# Reading a Nanobody Interface One Change at a Time

The target is a DUF4258 domain-containing protein from an Anaerolineales bacterium, and the binder is a nanobody of 124 residues. Both are numbered sequentially along the chain shown, so the binder's numbers do not follow an antibody numbering scheme.

Target sequence: MTKINFELIREKVREGDYEISVHATERMRRRGITLDHVENAIISGEIIERDPRARPFPKCIFWGFTVPKGESIHVVCSITPKSKVVTVYFPEEDEWARDRYRAGEL

Starting binder sequence: DVQLVESGGGLVQPGGSLRLSCAYSGSTSNIEWMDWYRQAPGKERELVAGIIFRRLGGADSTNYADSVKGRFTISRDSAKNTVYLQMNSLKPEDTAVYYCNAFVSISGEGYDYWGQGTQVTVSS

A model of the two together, with the target as the first chain:
């Protein structure tokens, strides 16, 4: 069974070889999340969740921060058929603890 | 501040083409993305196409409303400080005032700037 290496998304983003979904761009517009925030979260942030069984494609969550405010953001990416930003958001306390753990998992 | 000036609108027959231009000036180094919106009479303003300015390698990221995908192309020429909307295979339902928008982020605060709009009319 081939293991999915979500770390490869970081390299694709550095190369500019990735897509941003329409949904993600709407979220960026509504929340004022910049492309720099998204790319920094993917390149330098932490992968806090991996879902290799996700439909329609395997996906993961990167955790990063806005600047200069330092607000946590989550960037959801899929890796196949092409690296793609699926959505972005500010983690909410009713779904996430300490911005990285699913509520109820602590 | 950012100033936006649209041009290139006009009257065209169905199946025709137009190219809209949005010249941007002022404090342009903080522009994150630019969009084209349109508003037809009696309808809400809707996003048509957007271009996110990429600062790392690679091409700028573009996106389109489903109704124009395959017919419209957004692009920019950063040397001319201009974003374009190439509109092909125009239909009467594309008739609207087209607005250029720029989103600017300064110290974490977002600002939208709007052009005056340019009329596109697709009619026999």
């Amino acid at each position: 069974m081939t293991k999915i290496n979500f770390e490869l998304i970081r390299e694709k983003v550095r190369e500019g070889d990735y897509e941003i979904s329409v949904h993600a761009t709407e979220r960026m517009r509504r929340r004022g999340i910049t492309l720099d925030h998204v790319e920094n979260a993917i390149i330098s942030g932490e992968i806090i969740e991996r879902d290799p069984r996700a439909r329609p494609f395997p996906k993961c969550i990167f955790w990063g921060f806005t600047v200069p405010k330092g607000e946590s953001i989550h960037v959801v990416c899929s890796i196949t058929p092409k690296s793609k930003v699926v959505t972005v958001y500010f983690p909410e306390e009713d779904e996430w603890a300490r911005d990285r753990y699913r509520a109820g998992e602590l | 501040d950012v100033q936006l000036v649209e041009s290139g609108g006009g009257l065209v027959q169905p199946g025709g083409s137009l190219r809209l231009s949005c010249a941007y000036s002022g404090s342009t180094s903080n522009i994150e993305w630019m969009d084209w919106y349109r508003q037809a009479p009696g309808k809400e303003r809707e996003l048509v196409a957007g271009i996110i300015f990429r600062r790392l390698g690679g091409a700028d990221s573009t996106n389109y409303a489903d109704s124009v995908k395959g017919r419209f192309t957004i692009s920019r020429d950063s040397a001319k400080n201009t974003v374009y909307l190439q509109m092909n295979s125009l239909k009467p339902e594309d008739t609207a005032v087209y607005y250029c928008n720029a989103f600017v982020s300064i110290s974490g605060e977002g600002y939208d700037y709007w052009g005056q709009g340019t009329q596109v009319t697709v009619s026999s």

The site combines two stretches of helix with nearby loops. Target Thr25, Met28 and Arg29 lie on one helix, and Leu35, Asp36 and Glu39 on another. Gly32, Ile33 and Thr34 connect them, while Gly16, Tyr18 and Lys69 sit in other loops. The surface is therefore mixed: greasy patches around Met28, Ile33 and Leu35, positive charge at Arg29 and Lys69, and negative charge at Asp36 and Glu39.

In the starting model, the binder's CDR1 places Trp33 over Met28, Arg29 and Ile33, and Asp35 in a salt bridge with Arg29. From CDR2, Ile52 covers Thr25, Met28 and Leu35, and Arg55 pairs with Asp36. CDR3 adds Phe103 against Gly32 and Glu109 in a salt bridge with Lys69.

Structures and outcomes alike are computed, not measured: each change in binding reflects how a structure prediction model scores the variant's interface. Each variant is compared with the baseline, the best design so far. One that ranks higher becomes the new baseline; otherwise the baseline stands.

## 1. Phe103Asn

This variant changes Phe103, in CDR3, to Asn. Computed binding goes down. In the baseline, the phenylalanine ring rests against target Gly32. The model does not settle on a dependable placement for the variant, so the new contacts cannot be read. Asparagine is smaller and polar, and the loss of nonpolar surface probably contributes.

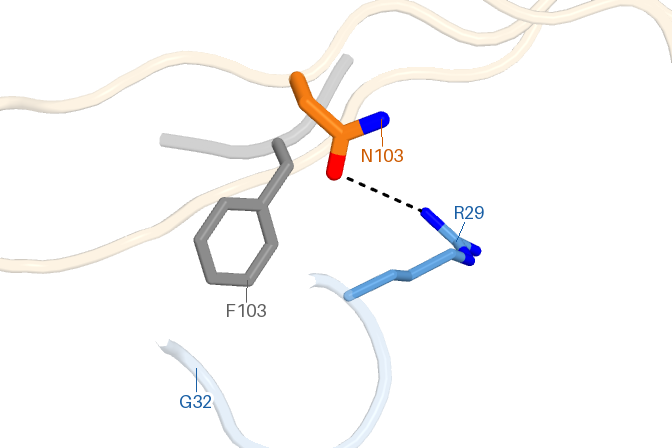
Close-up of Phe103Asn, with the old side chain in gray, the new one in orange and target residues Arg29 and Gly32 in blue. Each close-up shows one of several predicted models, with close polar atoms joined by dashes; only those that persist from model to model count as bonds in the text.

## 2. Glu109Arg

The change is Glu109Arg, also in CDR3, and the variant ranks lower than the baseline. Glu109 forms a salt bridge with target Lys69. Arginine reverses the charge, setting positive against positive, and repulsion is the likely reason for the drop. No reliable pose is available to confirm it.

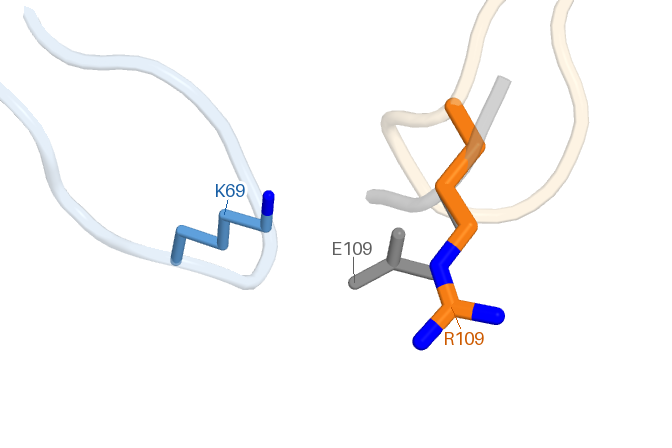
Close-up of Glu109Arg beside target Lys69.

## 3. Phe103His

Here Phe103 becomes His. The change is computed to be unfavorable. Histidine keeps an aromatic ring, but a smaller and more polar one, which may suit the spot beside target Gly32 less well than phenylalanine does. The variant's own contacts remain uncertain.

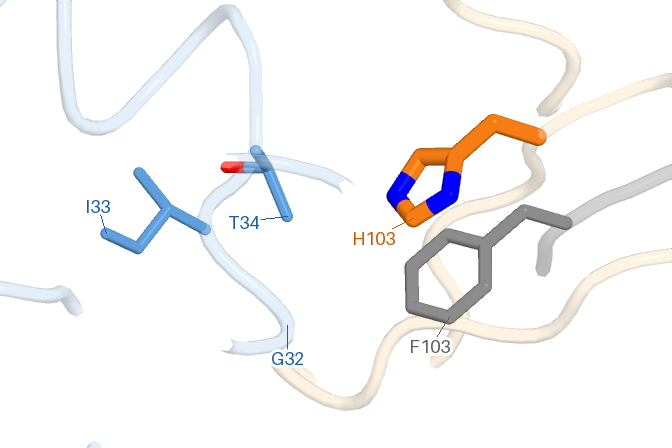
Close-up of Phe103His, with target Gly32, Ile33 and Thr34 nearby.

## 4. Ser105Ala

Ser105Ala removes a hydroxyl group from CDR3, and computed binding goes down. The serine has only a marginal contact with target Thr34 in the baseline. Losing its polarity may matter, but so slight a contact does not account for the result, and the model offers no trustworthy pose for the alanine.

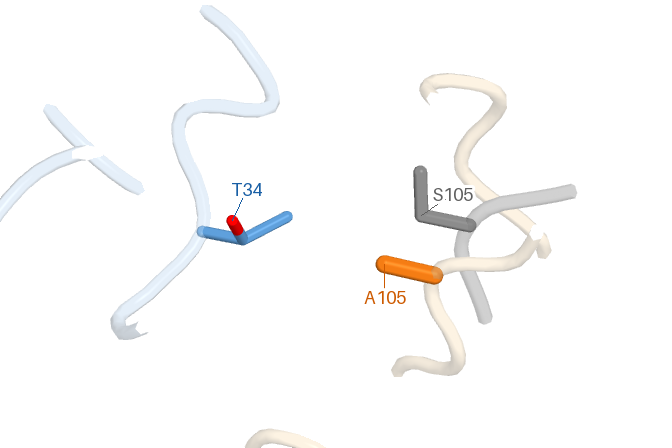
Close-up of Ser105Ala near target Thr34.

## 5. Trp33Met

In CDR1, Trp33 is changed to Met; the variant ranks lower. The tryptophan covers target Met28, Arg29 and Ile33 at once. Methionine is also nonpolar, but it is smaller and has no aromatic ring, so it probably covers less of this surface. Its modelled position is too uncertain to show which contacts survive.

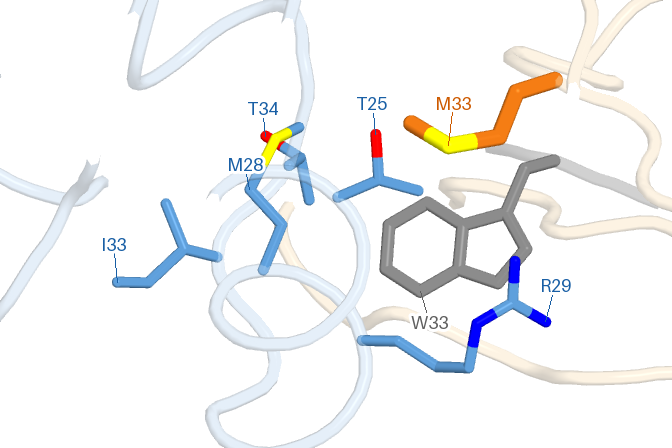
Close-up of Trp33Met, with target Thr25, Met28, Arg29, Ile33 and Thr34.

## 6. Phe53Tyr

Phe53Tyr adds one hydroxyl group to a CDR2 ring, and it is computed to be unfavorable. Phe53 sits at the margin of the interface, with no more than a glancing contact to target Leu35. The contacts do not explain the drop, and the variant has no well-determined pose to help.

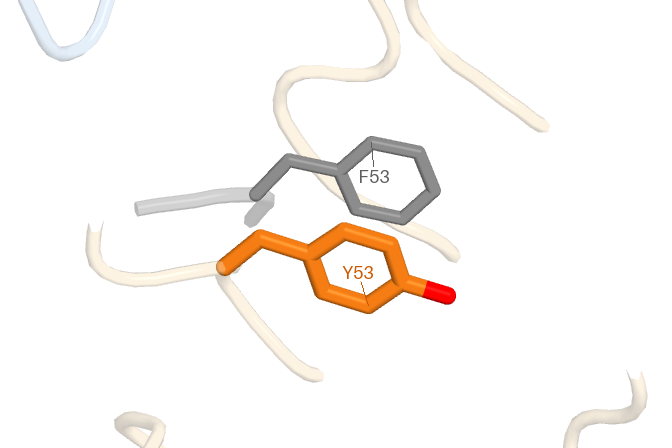
Close-up of Phe53Tyr, where no target residue is close enough to be drawn.

## 7. Leu56Glu

The next change, Leu56Glu, is in CDR2. Computed binding goes down. Leu56 lies against target Glu39 in the baseline, so the new glutamate would bring a second negative charge close to the first. Repulsion is a reasonable inference, though the model does not place the variant with confidence.

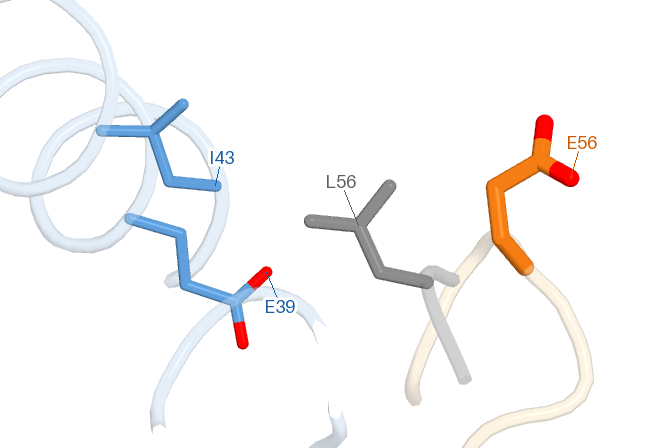
Close-up of Leu56Glu, laid onto the earlier design's pose, with target Glu39 and Ile43.

## 8. Leu56Tyr

At the same position, Leu56 is replaced by Tyr, and again the variant ranks below the baseline. Charge cannot be the cause this time, since tyrosine is neutral. Its larger ring may not fit where leucine lies beside target Glu39, but without a dependable pose this stays a guess.

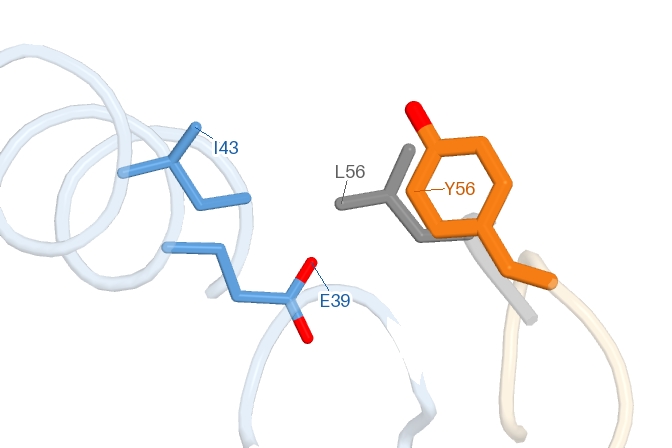
Close-up of Leu56Tyr, with target Glu39 and Ile43.

## 9. Leu56Asn

Leu56Asn puts a polar amide in the same place. This too is computed to be unfavorable. Asparagine is neutral and not much different from leucine in size, so the loss of nonpolar character is the likelier reason. The model leaves its contacts with the target unresolved.

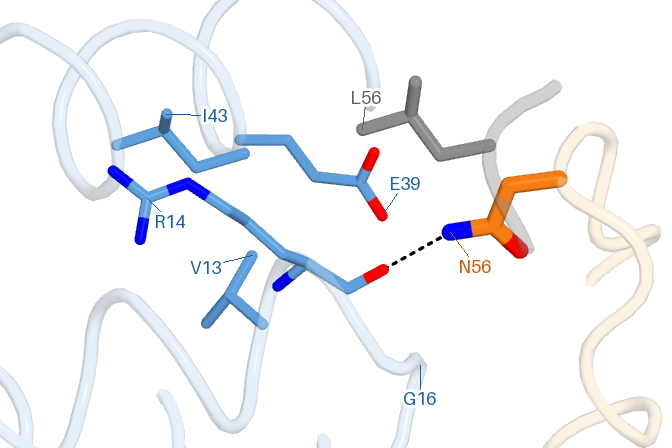
Close-up of Leu56Asn, with target Val13, Arg14, Gly16, Glu39 and Ile43.

## 10. Asp35Asn

In CDR1, Asp35 becomes Asn, a neutral side chain of nearly the same size. Computed binding goes up by a large margin, so Asn35 is carried into the new baseline.

The contacts at the position itself would not suggest this. Asp35 forms a salt bridge with target Arg29, while Asn35 only grazes Thr25. But the whole pose shifts. Glu32 now lies against Leu35 and hydrogen-bonds to its backbone, and Trp33 reaches Thr25. In exchange, Ile52 leaves Met28, Leu56 leaves Glu39, and Asn63 loses its hydrogen bond to Arg29. One possible reason for the gain is that a neutral amide costs less to bury than a charge, but the contacts alone do not settle it.

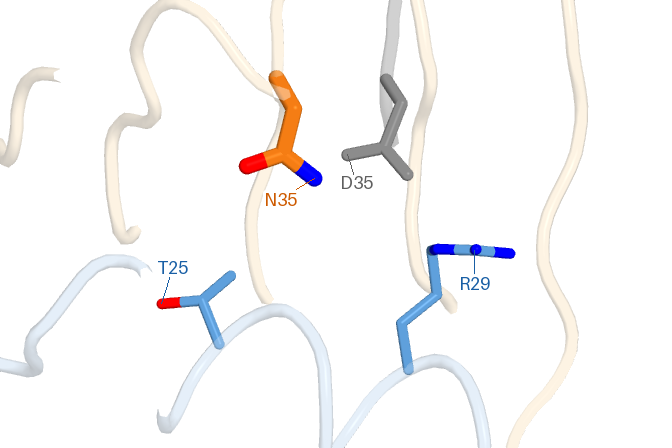
Close-up of Asp35Asn, with target Thr25 and Arg29.

## 11. Asp112Ile

Asp112Ile, in CDR3, is made on the Asn35 baseline. The variant ranks far lower. In this baseline, Asp112 forms a salt bridge with target Arg29. Isoleucine has no charge to offer the arginine, which probably explains much of the loss, although the variant's pose is not reliable.

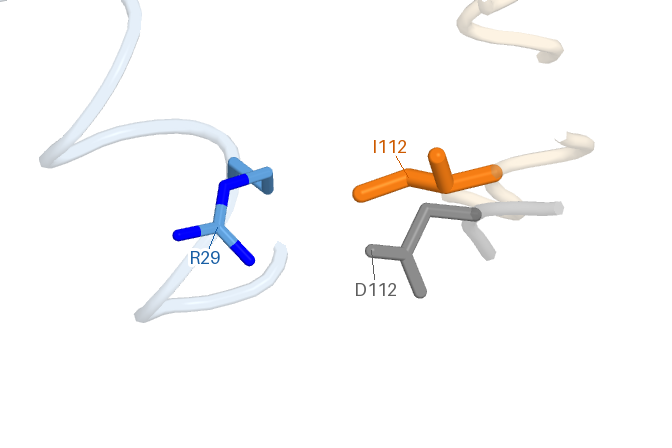
Close-up of Asp112Ile beside target Arg29.

## 12. Arg55His

The change here is Arg55His, in CDR2, and computed binding goes down. Arg55 forms a salt bridge with target Asp36. Histidine is shorter and is often neutral, so it is likely to be a weaker partner for the acid. In the model, His55 keeps no lasting contact with the target.

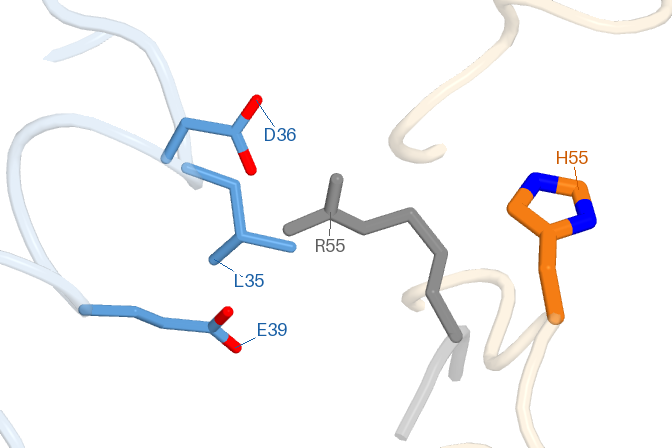
Close-up of Arg55His, with target Leu35, Asp36 and Glu39.

## 13. Glu109Tyr

Glu109, in CDR3, is now changed to Tyr. The variant ranks higher than the baseline, and Tyr109 joins Asn35 in the new one. The salt bridge between Glu109 and target Lys69 is gone; instead, the tyrosine lies against both Pro68 and Lys69. The backbone of neighboring Gly108 also gains a hydrogen bond to target His37. A likely reason for the gain is that the aromatic ring covers more nonpolar surface, including the carbon chain of the lysine.

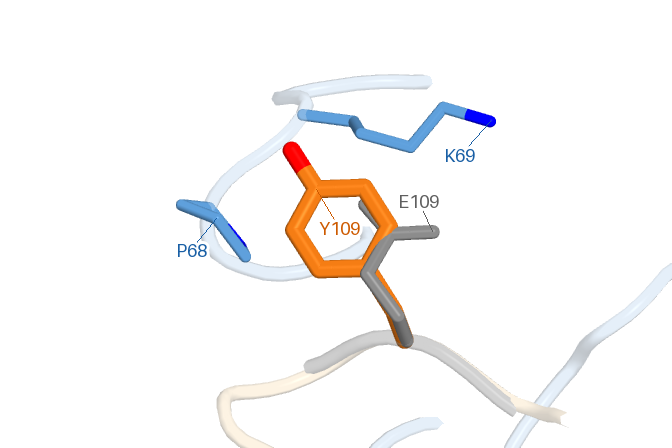
Close-up of Glu109Tyr, with target Pro68 and Lys69.

## 14. Phe103Asn, on the current baseline

Phe103Asn returns, now alongside Asn35 and Tyr109. Computed binding goes up, and Asn103 enters the baseline. The same change ranked lower in the starting design, so its effect depends on its surroundings.

The contacts do not make the gain obvious. Phe103 touches target Arg29, Gly32, Ile33 and Thr34 in this pose, whereas Asn103 only brushes Arg29. Trp33 also leaves Thr25, and Asn63 loses a hydrogen bond to it. The one listed gain is a hydrogen bond from Glu32 to the backbone of Asp36, which may offset part of the loss.

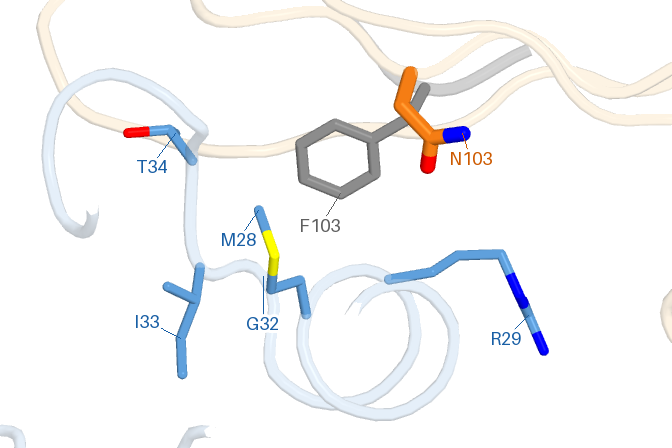
Close-up of Phe103Asn on the current baseline, with target Met28, Arg29, Gly32, Ile33 and Thr34.

## 15. Gly110Tyr

Gly110Tyr places a large ring in CDR3 where there was no side chain, and it is computed to be highly unfavorable. Yet contacts are gained: Tyr110 lies against target Arg29, Gly32 and Thr34, while Trp33, Leu47 and Asn63 all reach Thr25. Trp33, however, loses Arg29. The added bulk may force the loop into a poorer arrangement. More contacts do not guarantee a better prediction.

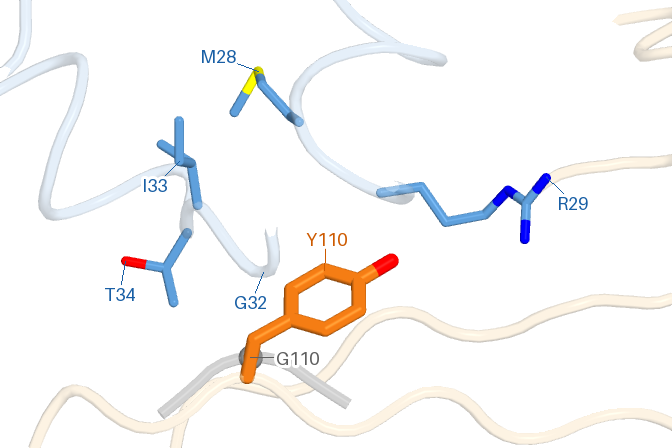
Close-up of Gly110Tyr, with target Met28, Arg29, Gly32, Ile33 and Thr34.

## 16. Trp33Asp

Trp33 is changed to Asp, and the variant ranks far lower. In the baseline, the tryptophan covers target Met28 and Arg29. Aspartate could in principle attract the arginine, but it gives up the broad nonpolar surface, which is the probable cause of the drop. Its pose is not well determined.

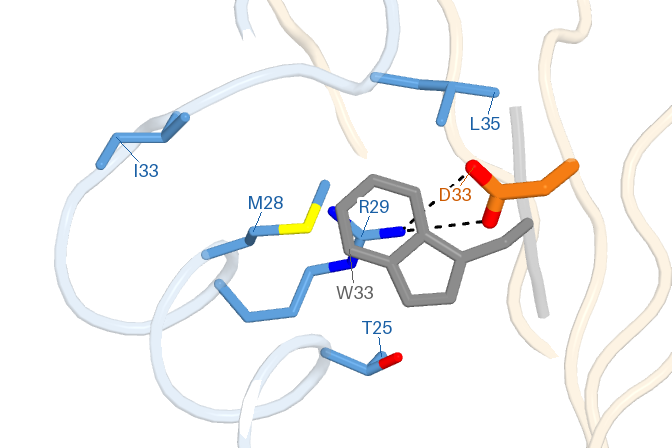
Close-up of Trp33Asp, with target Thr25, Met28, Arg29, Ile33 and Leu35.

## 17. Asn103Gly

The last change, Asn103Gly, strips the side chain from position 103. Computed binding goes down sharply. Asn103 has only a light contact with target Arg29, and Gly103 has no lasting one. Asn63 gains a hydrogen bond to Thr25, but Trp33 loses Met28. Glycine also makes a loop more flexible, which may be part of the cost; the lost contact by itself seems too small to explain it.

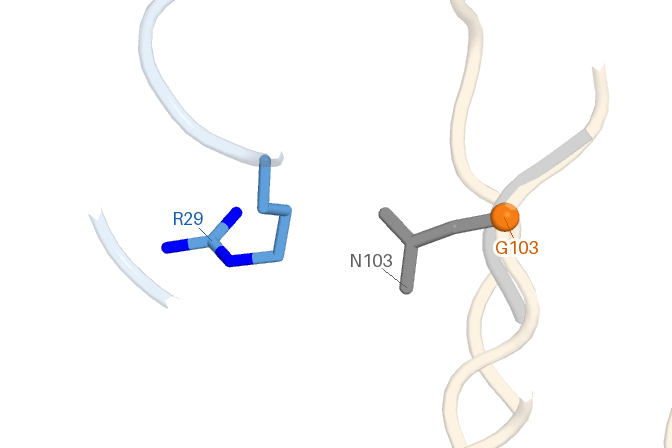
Close-up of Asn103Gly near target Arg29.

## The final design

The best design is the baseline carrying Asp35Asn/Phe103Asn/Glu109Tyr. Its computed binding is far above that of the starting design, and the model is confident in the interface, though whether it really binds is unknown.

Final binder sequence: DVQLVESGGGLVQPGGSLRLSCAYSGSTSNIEWMNWYRQAPGKERELVAGIIFRRLGGADSTNYADSVKGRFTISRDSAKNTVYLQMNSLKPEDTAVYYCNANVSISGYGYDYWGQGTQVTVSS

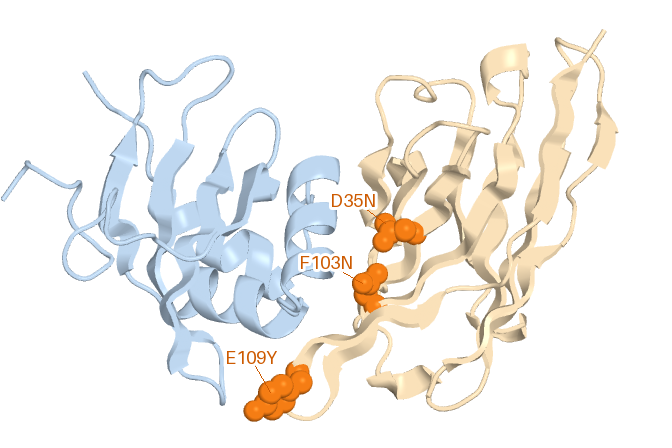
The whole final complex, with the target in pale blue, the binder in pale orange and the side chains that differ from the start as orange spheres.

## What this target wants from a binder

The predictions favor a broad aromatic side chain at binder position 33, over target Met28 and Arg29: methionine ranks lower there and aspartate far lower. Arg29 also calls for a negative partner, a role Asp112 fills in the final model. Position 35 does better as neutral asparagine than as aspartate, though the accompanying shift in pose blurs the reason.

Across the site, Arg55 suits the acidic patch, bridging target Asp36 and Glu39 in the final model, and histidine is a poorer substitute. At position 109, tyrosine against Pro68 and Lys69 ranks above glutamate, while arginine, which repeats the lysine's charge, ranks below it.

Other lessons depend on context. Position 103 favors phenylalanine over asparagine or histidine in the starting design, but asparagine over phenylalanine or glycine later on. Leucine at 56 outranks glutamate, tyrosine and asparagine, but only the starting pose was tested, and its contact with Glu39 is later lost. Ser105 and Phe53 are also best left alone in that first setting, for reasons the contacts do not show.

What to avoid is clearer: positive charge facing Lys69, loss of the acid facing Arg29, loss of the aromatic surface at 33, and bulk at Gly110. A change that fails in one baseline may still be worth retesting after the pose has moved.